# Nanobody mutations against a Nitrospinota DUF1841 family protein

The target is a DUF1841 family protein from Nitrospinota.

Target sequence: MDFDKESQQRILRVAADKNEGRPTEELDERIARVLELHPEFDSIWEEGDMASIPREINGMIVNPFVHTVLHVIIDRQLQVGDPDYIAAAHTRLTEQGMDSHEALHAIIAIYANLHFAGTRKSTQFDSLDYETQVNSLAYKTE

Starting nanobody, numbered sequentially rather than by an antibody scheme: DVQLQASGGGSVQAGGSLRLSCVASQNIYIFLGMGWYRQVPGSQRERVALIDFIDTLYAGSVEGRFTISRDNAKNSIYLQMNNLKPEDSAVYYCRAGWRLSYWGQGTQVTVSS

Predicted complex (target, then binder):
């Protein structure tokens, strides 16, 4: 899944169909699961194109479309087990006491920064840096 | 504990330009969105511009005059302010983070007629 208009329209369609039964396609089912993680976005999906801009939600700055795509990407990595260190990191963080959704966000932050590194550069995704940073994740209690 | 340091304010004549910078003390890779806000004494803090990895949002009063940008490699966002007006005078703050509660210190912008 990518950060393009086609992906935006697919998310909007899945959100609109949320109460009409389970999606049949694997990607659409993944989107539907991800949408359940962020019910605070539910009313925003009704705004169409306005759902894909940065906004304040509960005192945080987020683009619901970008955030949803990132969740879909990480959900696929976990489900497939590829890269294998993603599932290992999620398990490690949750066993250390981190909330499961929070652990997803920690991984998402690493992925997003590597993906968007250098907005004008044609750089490949640095999968060694991804592994290094993900393996360095740890949960610290205050 | 991420700290944000806004800088680049100053005094200019109406029609002038300023460029504000905001540097995070730690890796901003944990933030998905960032923004600029401003406050005039006696008023509530108002949103000026937001940016994420793909898109931006501007307050209507600054659209076309202000440009927000982001440089992840330098842990920074910027606000280019052109065609400044006296009503743009305020303390400007940056904000970042999915769960950030810190505003940091602001930078004063003063625009003289």
């Amino acid at each position: 899944m990518d950060f393009d208009k086609e992906s935006q329209q697919r998310i909007l369609r899945v959100a609109a169909d949320k109460n009409e039964g389970r999606p049949t396609e694997e990607l659409d089912e993944r989107i539907a699961r991800v949408l359940e993680l962020h019910p605070e976005f539910d009313s925003i999906w009704e705004e169409g194109d306005m759902a894909s801009i940065p906004r304040e939600i509960n005192g945080m700055i987020v683009n619901p479309f970008v955030h949803t795509v990132l969740h879909v990407i990480i959900d696929r990595q976990l489900q497939v087990g590829d890269p294998d260190y993603i599932a290992a990191a999620h398990t490690r963080l949750t066993e250390q006491g981190m909330d499961s959704h929070e652990a997803l966000h920690a991984i998402i932050a690493i992925y997003a920064n590597l993906h968007f590194a250098g907005t004008r550069k044609s750089t490949q995704f640095d999968s060694l840096d991804y592994e290094t940073q993900v393996n360095s994740l740890a949960y610290k209690t205050e | 504990d991420v700290q944000l340091q806004a800088s680049g304010g100053g005094s200019v004549q109406a029609g002038g330009s300023l460029r504000l910078s905001c540097v995070a003390s730690q890796n901003i890779y944990i933030f998905l969105g960032m923004g600029w806000y401003r406050q005039v004494p006696g008023s509530q803090r108002e949103r000026v511009a937001l940016i994420d990895f793909i898109d931006t949002l501007y307050a209507g009063s600054v659209e076309g005059r202000f440009t927000i940008s982001r440089d992840n490699a330098k842990n920074s966002i910027y606000l280019q302010m052109n065609n400044l007006k006296p009503e743009d005078s305020a303390v400007y703050y940056c904000r970042a983070g999915w769960r950030l509660s810190y505003w940091g210190q602001g930078t004063q912008v003063t625009v003289s007629s």

All structures and outcomes here are computed predictions, untested by experiment.

## 1. L50→M + D55→Y

In the starting nanobody's CDR2, L50 rests against target E56 and I61, and D55 grazes target P54. The prediction for this pair: it seems to hurt binding. M50 moves to target P54, R55 and I61, and Y55 reaches target F65 and V66. The pose shifts and binder W98 loses target H38 and V62, which may outweigh the new packing. The starting nanobody remains the working design.

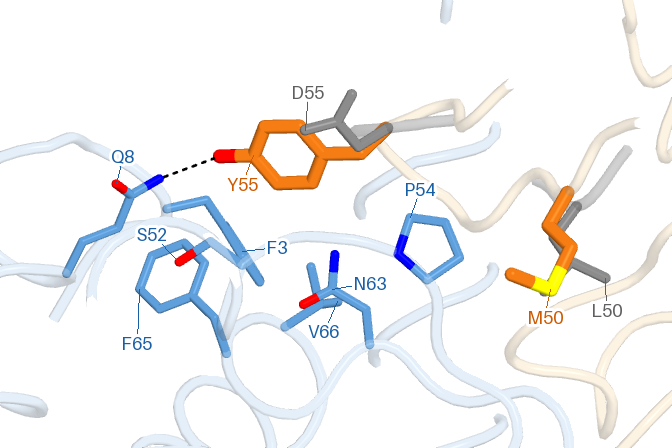
L50→M + D55→Y near target P54, F65 and V66, with old side chains gray, new ones orange and target residues blue. Dashes in these pictures mark polar contacts in a single prediction; the text counts only contacts that most of the models share.

## 2. L50→S + L57→D

Binder L50 contacts target E56 and I61, while L57 has no stable partner. With these mutations, predicted binding will likely be preserved. S50 only brushes the target, but D57 and binder R47 pick up target I61, perhaps compensating. Neither mutation is kept.

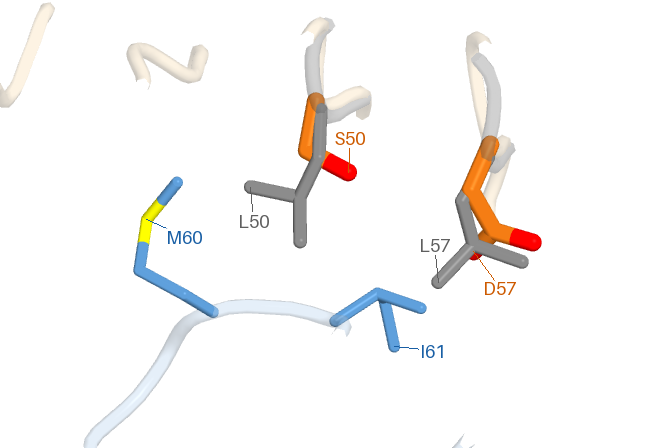
L50→S + L57→D beside target M60 and I61, with the old binder overlaid on the new pose.

## 3. I30→G + D52→F

Binder I30 lightly touches target A109, as D52 does target N63. Our model estimates that the pair diminishes binding. F52 meets target P54, V62, N63, V66 and H67 in a shifted pose. These added contacts do not explain the decline, though glycine may loosen CDR1.

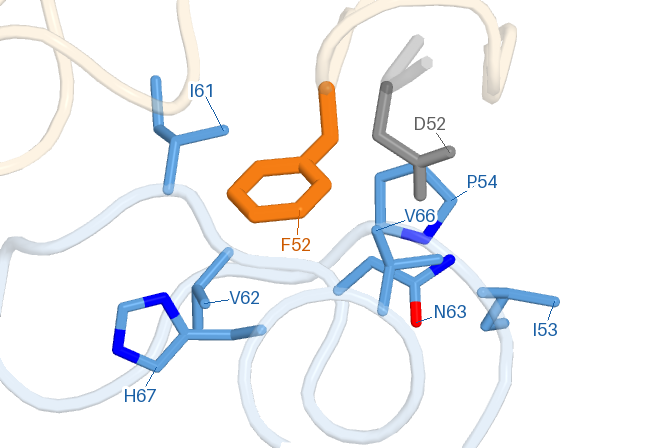
D52→F among target P54, V62, N63, V66 and H67.

## 4. Y29→K + F53→N

Binder Y29 has no lasting contact, whereas F53 lies against target A112 and F116. The computed verdict: this pair seems to hurt binding badly. The binder cannot be placed reliably, so its new contacts are unknown. Removing an aromatic ring from a hydrophobic patch is a plausible cause, but the lysine may contribute.

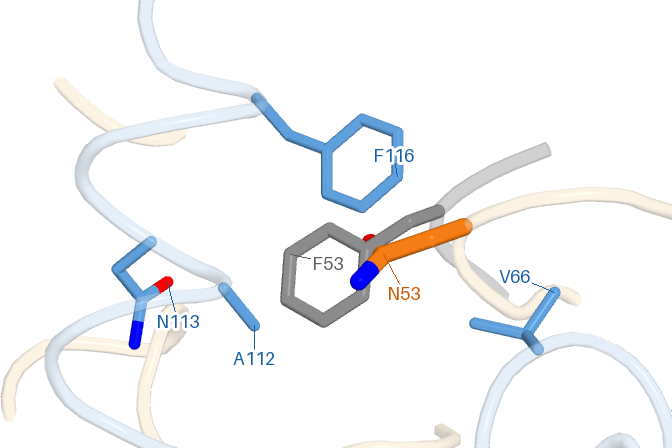
F53→N overlaid on the earlier design's pose, near target V66, A112, N113 and F116.

## 5. D52→F + R99→D

Binder D52 skims target N63, and R99 in CDR3 leans on target E102. If the binder takes on both mutations, its engagement is expected to be severely impaired. No dependable pose emerges. Aspartate could repel target E102, although D52→F also appears in unfavorable design 3 and may share the blame.

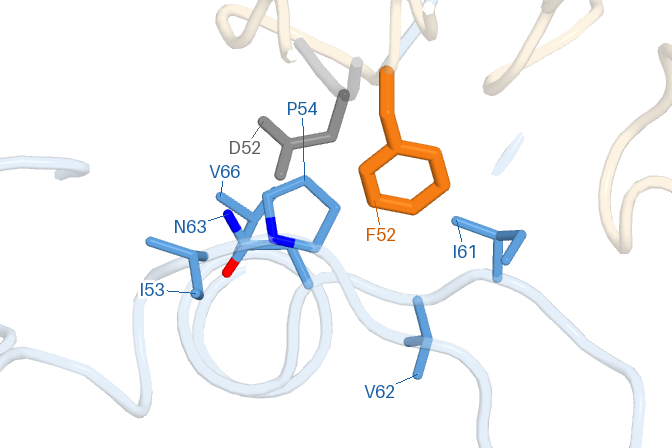
D52→F near target P54, I61, V62, N63 and V66.

## 6. Y29→N + M34→A

Neither of these CDR1 residues contacts the target consistently. Our model estimates that the pair boosts binding, and this becomes the working design. In a shifted pose, N29 makes backbone hydrogen bonds with target I110 and N113 and also bonds to target Q133, while A34 grazes target M60. Binder I30, L32 and F53 gain packing with target L137, A109 and V66, respectively. The smaller residues may let CDR1 settle closer, though their contributions cannot be separated.

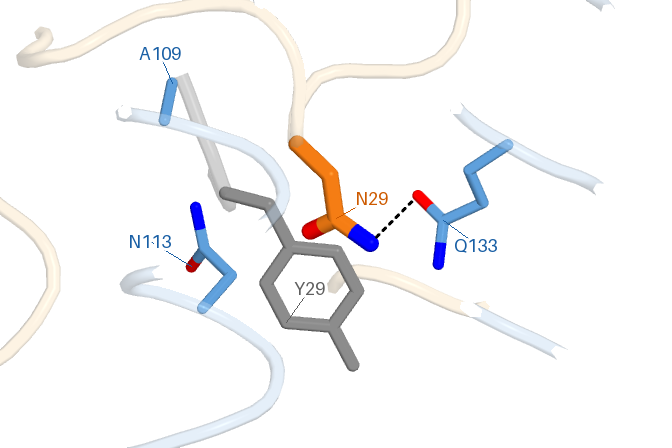
Y29→N beside target A109, N113 and Q133.

## 7. D55→I + T56→M

Binder D55 now sits against target P54 and I61, and T56 just reaches that same isoleucine. The prediction here: binding seems to suffer greatly. I55 contacts target I53 and P54, and M56 finds no steady partner. The pose moves, separating binder N29, I30 and L50 from target Q133, L137 and E56, respectively. Added hydrophobicity apparently cannot repay those losses.

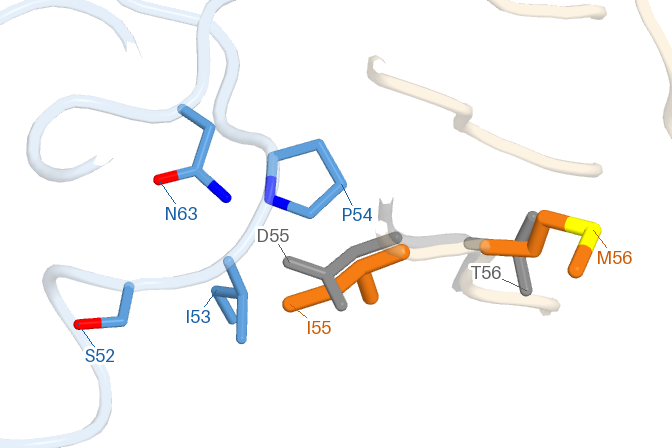
D55→I + T56→M near target I53 and P54, with the old binder overlaid on the new pose.

## 8. R95→N + W98→L

In CDR3, R95 touches target M60. Binder W98 nestles among target H38, F41, M60, V62, H67 and H105 and hydrogen-bonds to the target's I57 backbone. With both replaced, engagement is predicted to weaken. N95 has no stable contact, and L98 keeps only target H105. Leucine probably underfills the pocket, and it lacks tryptophan's hydrogen-bonding ring nitrogen.

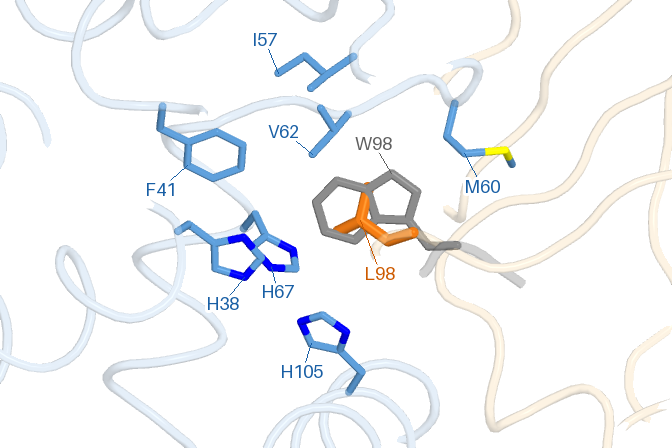
W98→L among target H38, F41, I57, M60, V62, H67 and H105.

## 9. D55→T + R95→S

Binder D55 contacts target P54 and I61, and R95 contacts target M60. By our model's estimate, the pair reduces binding. T55 retains only target I61, and S95 has no steady partner. Binder Q26 gains target K140, but F53 loses its backbone hydrogen bond to target R120. As in design 8, a short side chain at binder position 95 may lack the necessary reach.

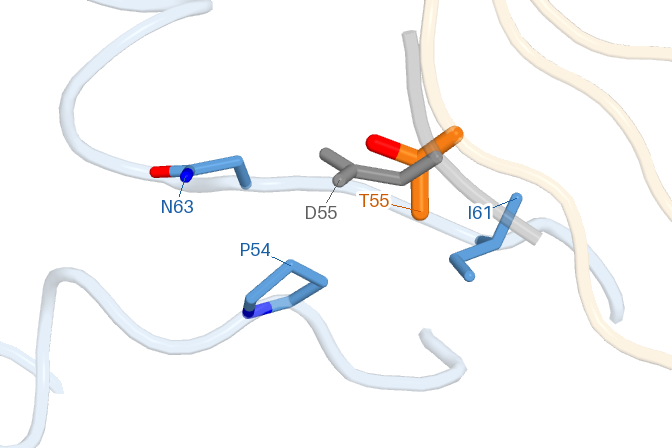
D55→T beside target P54, I61 and N63.

## 10. I30→V + G97→H

Binder I30 rests on target L137, and G97 brushes target M60. The modelled result: these mutations seem to hurt binding. H97 packs against target M60, but V30 only grazes target A109 and L137, and binder L32, L50 and F53 each lose some packing. Those scattered losses may outweigh a new hydrogen bond from binder R99 to target Y139.

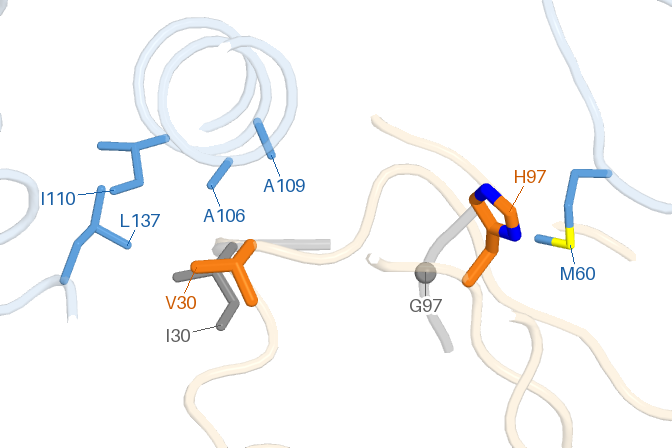
I30→V + G97→H with target M60, A109 and L137.

## 11. L57→F + W98→Y

Binder L57 lies against target R55 and I61, while W98 fills the pocket around target F41. If the binder adopts this pair, its modelled engagement will likely be impaired. The pose shifts, leaving F57 scarcely touching target P54. Y98 hydrogen-bonds to target H38 and E40 but loses target F41, H67 and the I57 backbone. The pocket probably suits tryptophan's broader ring better.

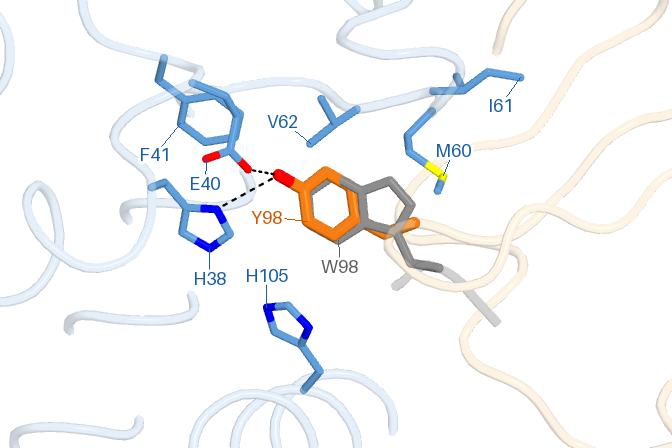
W98→Y among target H38, E40, F41, M60, V62 and H105.

## 12. N29→F + A34→F

Binder N29 bonds to target I110, N113 and Q133, and A34 skims target M60. Our model estimates that the phenylalanines strengthen binding, so both enter the working design. F29 keeps the backbone bonds and trades target Q133 for packing against target L114, while binder R70 gains a hydrogen bond to target N113. F34 still hardly reaches target M60, so any benefit from it may come through shaping the binder.

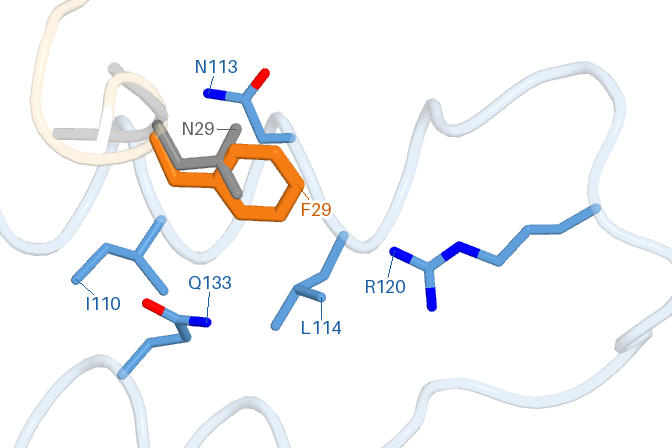
N29→F beside target I110, N113, L114 and Q133.

## 13. F29→N + I54→L

Binder F29 lies against target N113 and L114, and I54 against target V66 and F116. The prediction for this pair: it seems to help binding, and both mutations are carried forward. N29 recovers its bond to target Q133, L54 keeps only target F116, and binder D55 gains target I61. Leucine may seat CDR2 better. The reversal also suggests, without proving it, that F34 mattered in design 12.

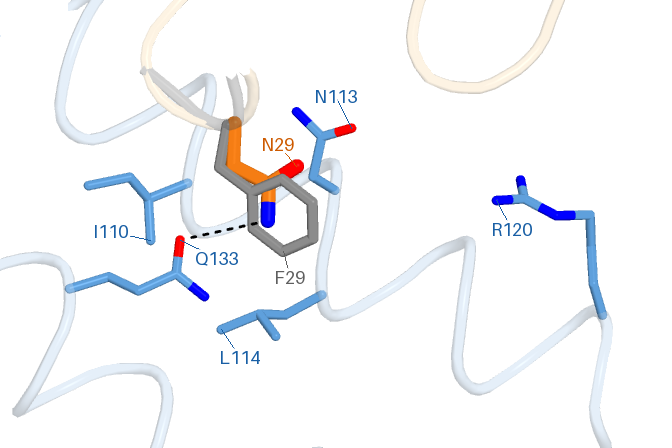
F29→N beside target I110, N113, L114 and Q133.

## 14. I30→F + R99→G

Binder I30 contacts target I110 and L137, while R99 hydrogen-bonds to target H101 and forms a salt bridge with target E102. With these mutations, engagement is expected to fall sharply. F30 keeps the same partners, but G99 only grazes target E102. Binder N27 and W98 also lose hydrogen bonds. Losing the arginine is the likelier cause, though F30's bulk may contribute.

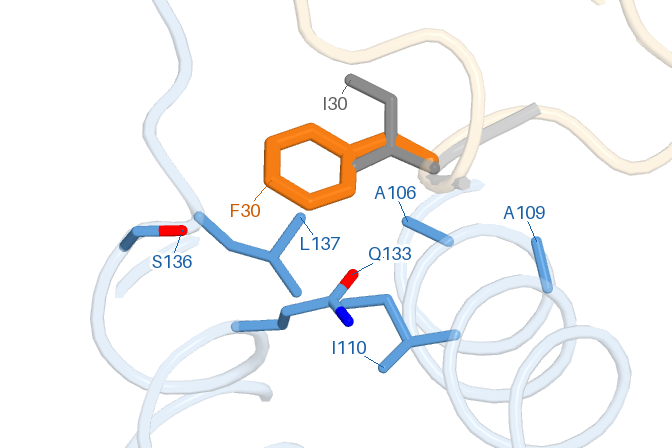
I30→F near target A109, I110, Q133 and L137.

## 15. G33→A + Y102→R

Binder G33 and Y102 make glancing contact with target M60 and Y139, respectively. Our model estimates that the pair greatly diminishes binding. A33 meets target I61, and R102 has no stable partner. The pose shifts, breaking CDR1's hydrogen bonds to target I110 and Q133. The added methyl group may displace the loop, but its effect is not isolated.

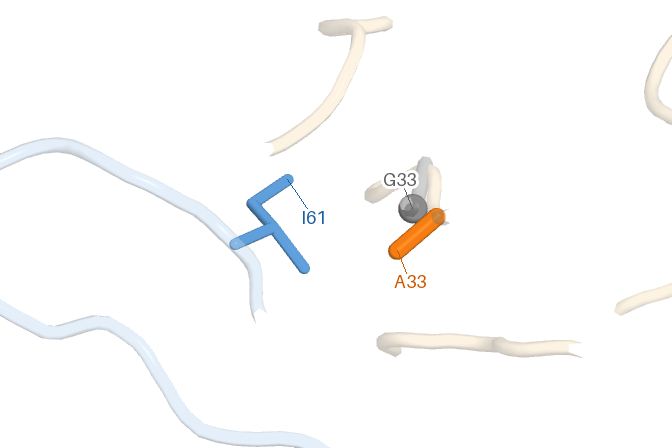
G33→A beside target I61, with the old binder overlaid on the new pose.

## What this target wants from a binder

Design 13 is the best overall. It carries Y29→N + M34→F + I54→L and is predicted to bind far better than the start.

Final sequence: DVQLQASGGGSVQAGGSLRLSCVASQNINIFLGFGWYRQVPGSQRERVALIDFLDTLYAGSVEGRFTISRDNAKNSIYLQMNNLKPEDSAVYYCRAGWRLSYWGQGTQVTVSS

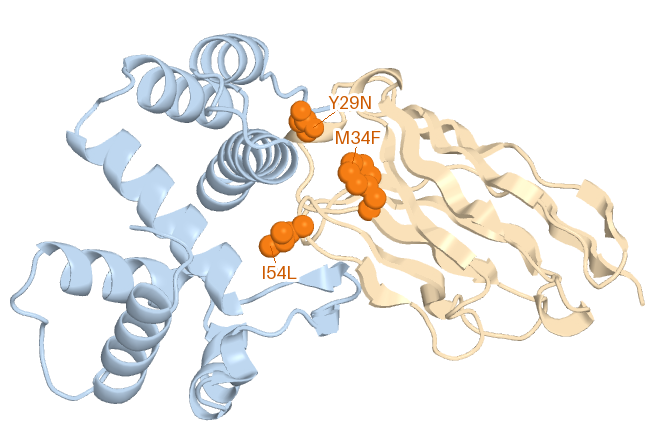
The final complex, with the target pale blue, the binder pale orange and the side chains of Y29→N + M34→F + I54→L as orange spheres.

The predictions favor aromatic anchors: binder W98 in the pocket lined by target H38, F41, V62, H67 and H105, and binder F53 against target V66, L70, A112 and F116. Aliphatic side chains at binder positions 30, 32, 54 and 57 supply surrounding packing. Long, basic side chains suit the polar sites, with binder R47 and R99 pairing with target E56 and E102, and binder R95 reaching the target's G59 backbone.

They also favor a CDR1 whose backbone can bond to target I110 and N113. Asparagine or phenylalanine at binder position 29 allows this, and asparagine adds target Q133. Phenylalanine at binder position 34 accompanies the best results, though its contacts do not explain why.

Because mutations come in pairs, the cautions are tentative. The predictions argue against replacing binder I30, F53, D55, R95, W98 or R99, adding bulk at binder positions 33 or 52, and gaining local contacts at the expense of the tryptophan pocket or CDR1's backbone hydrogen bonds.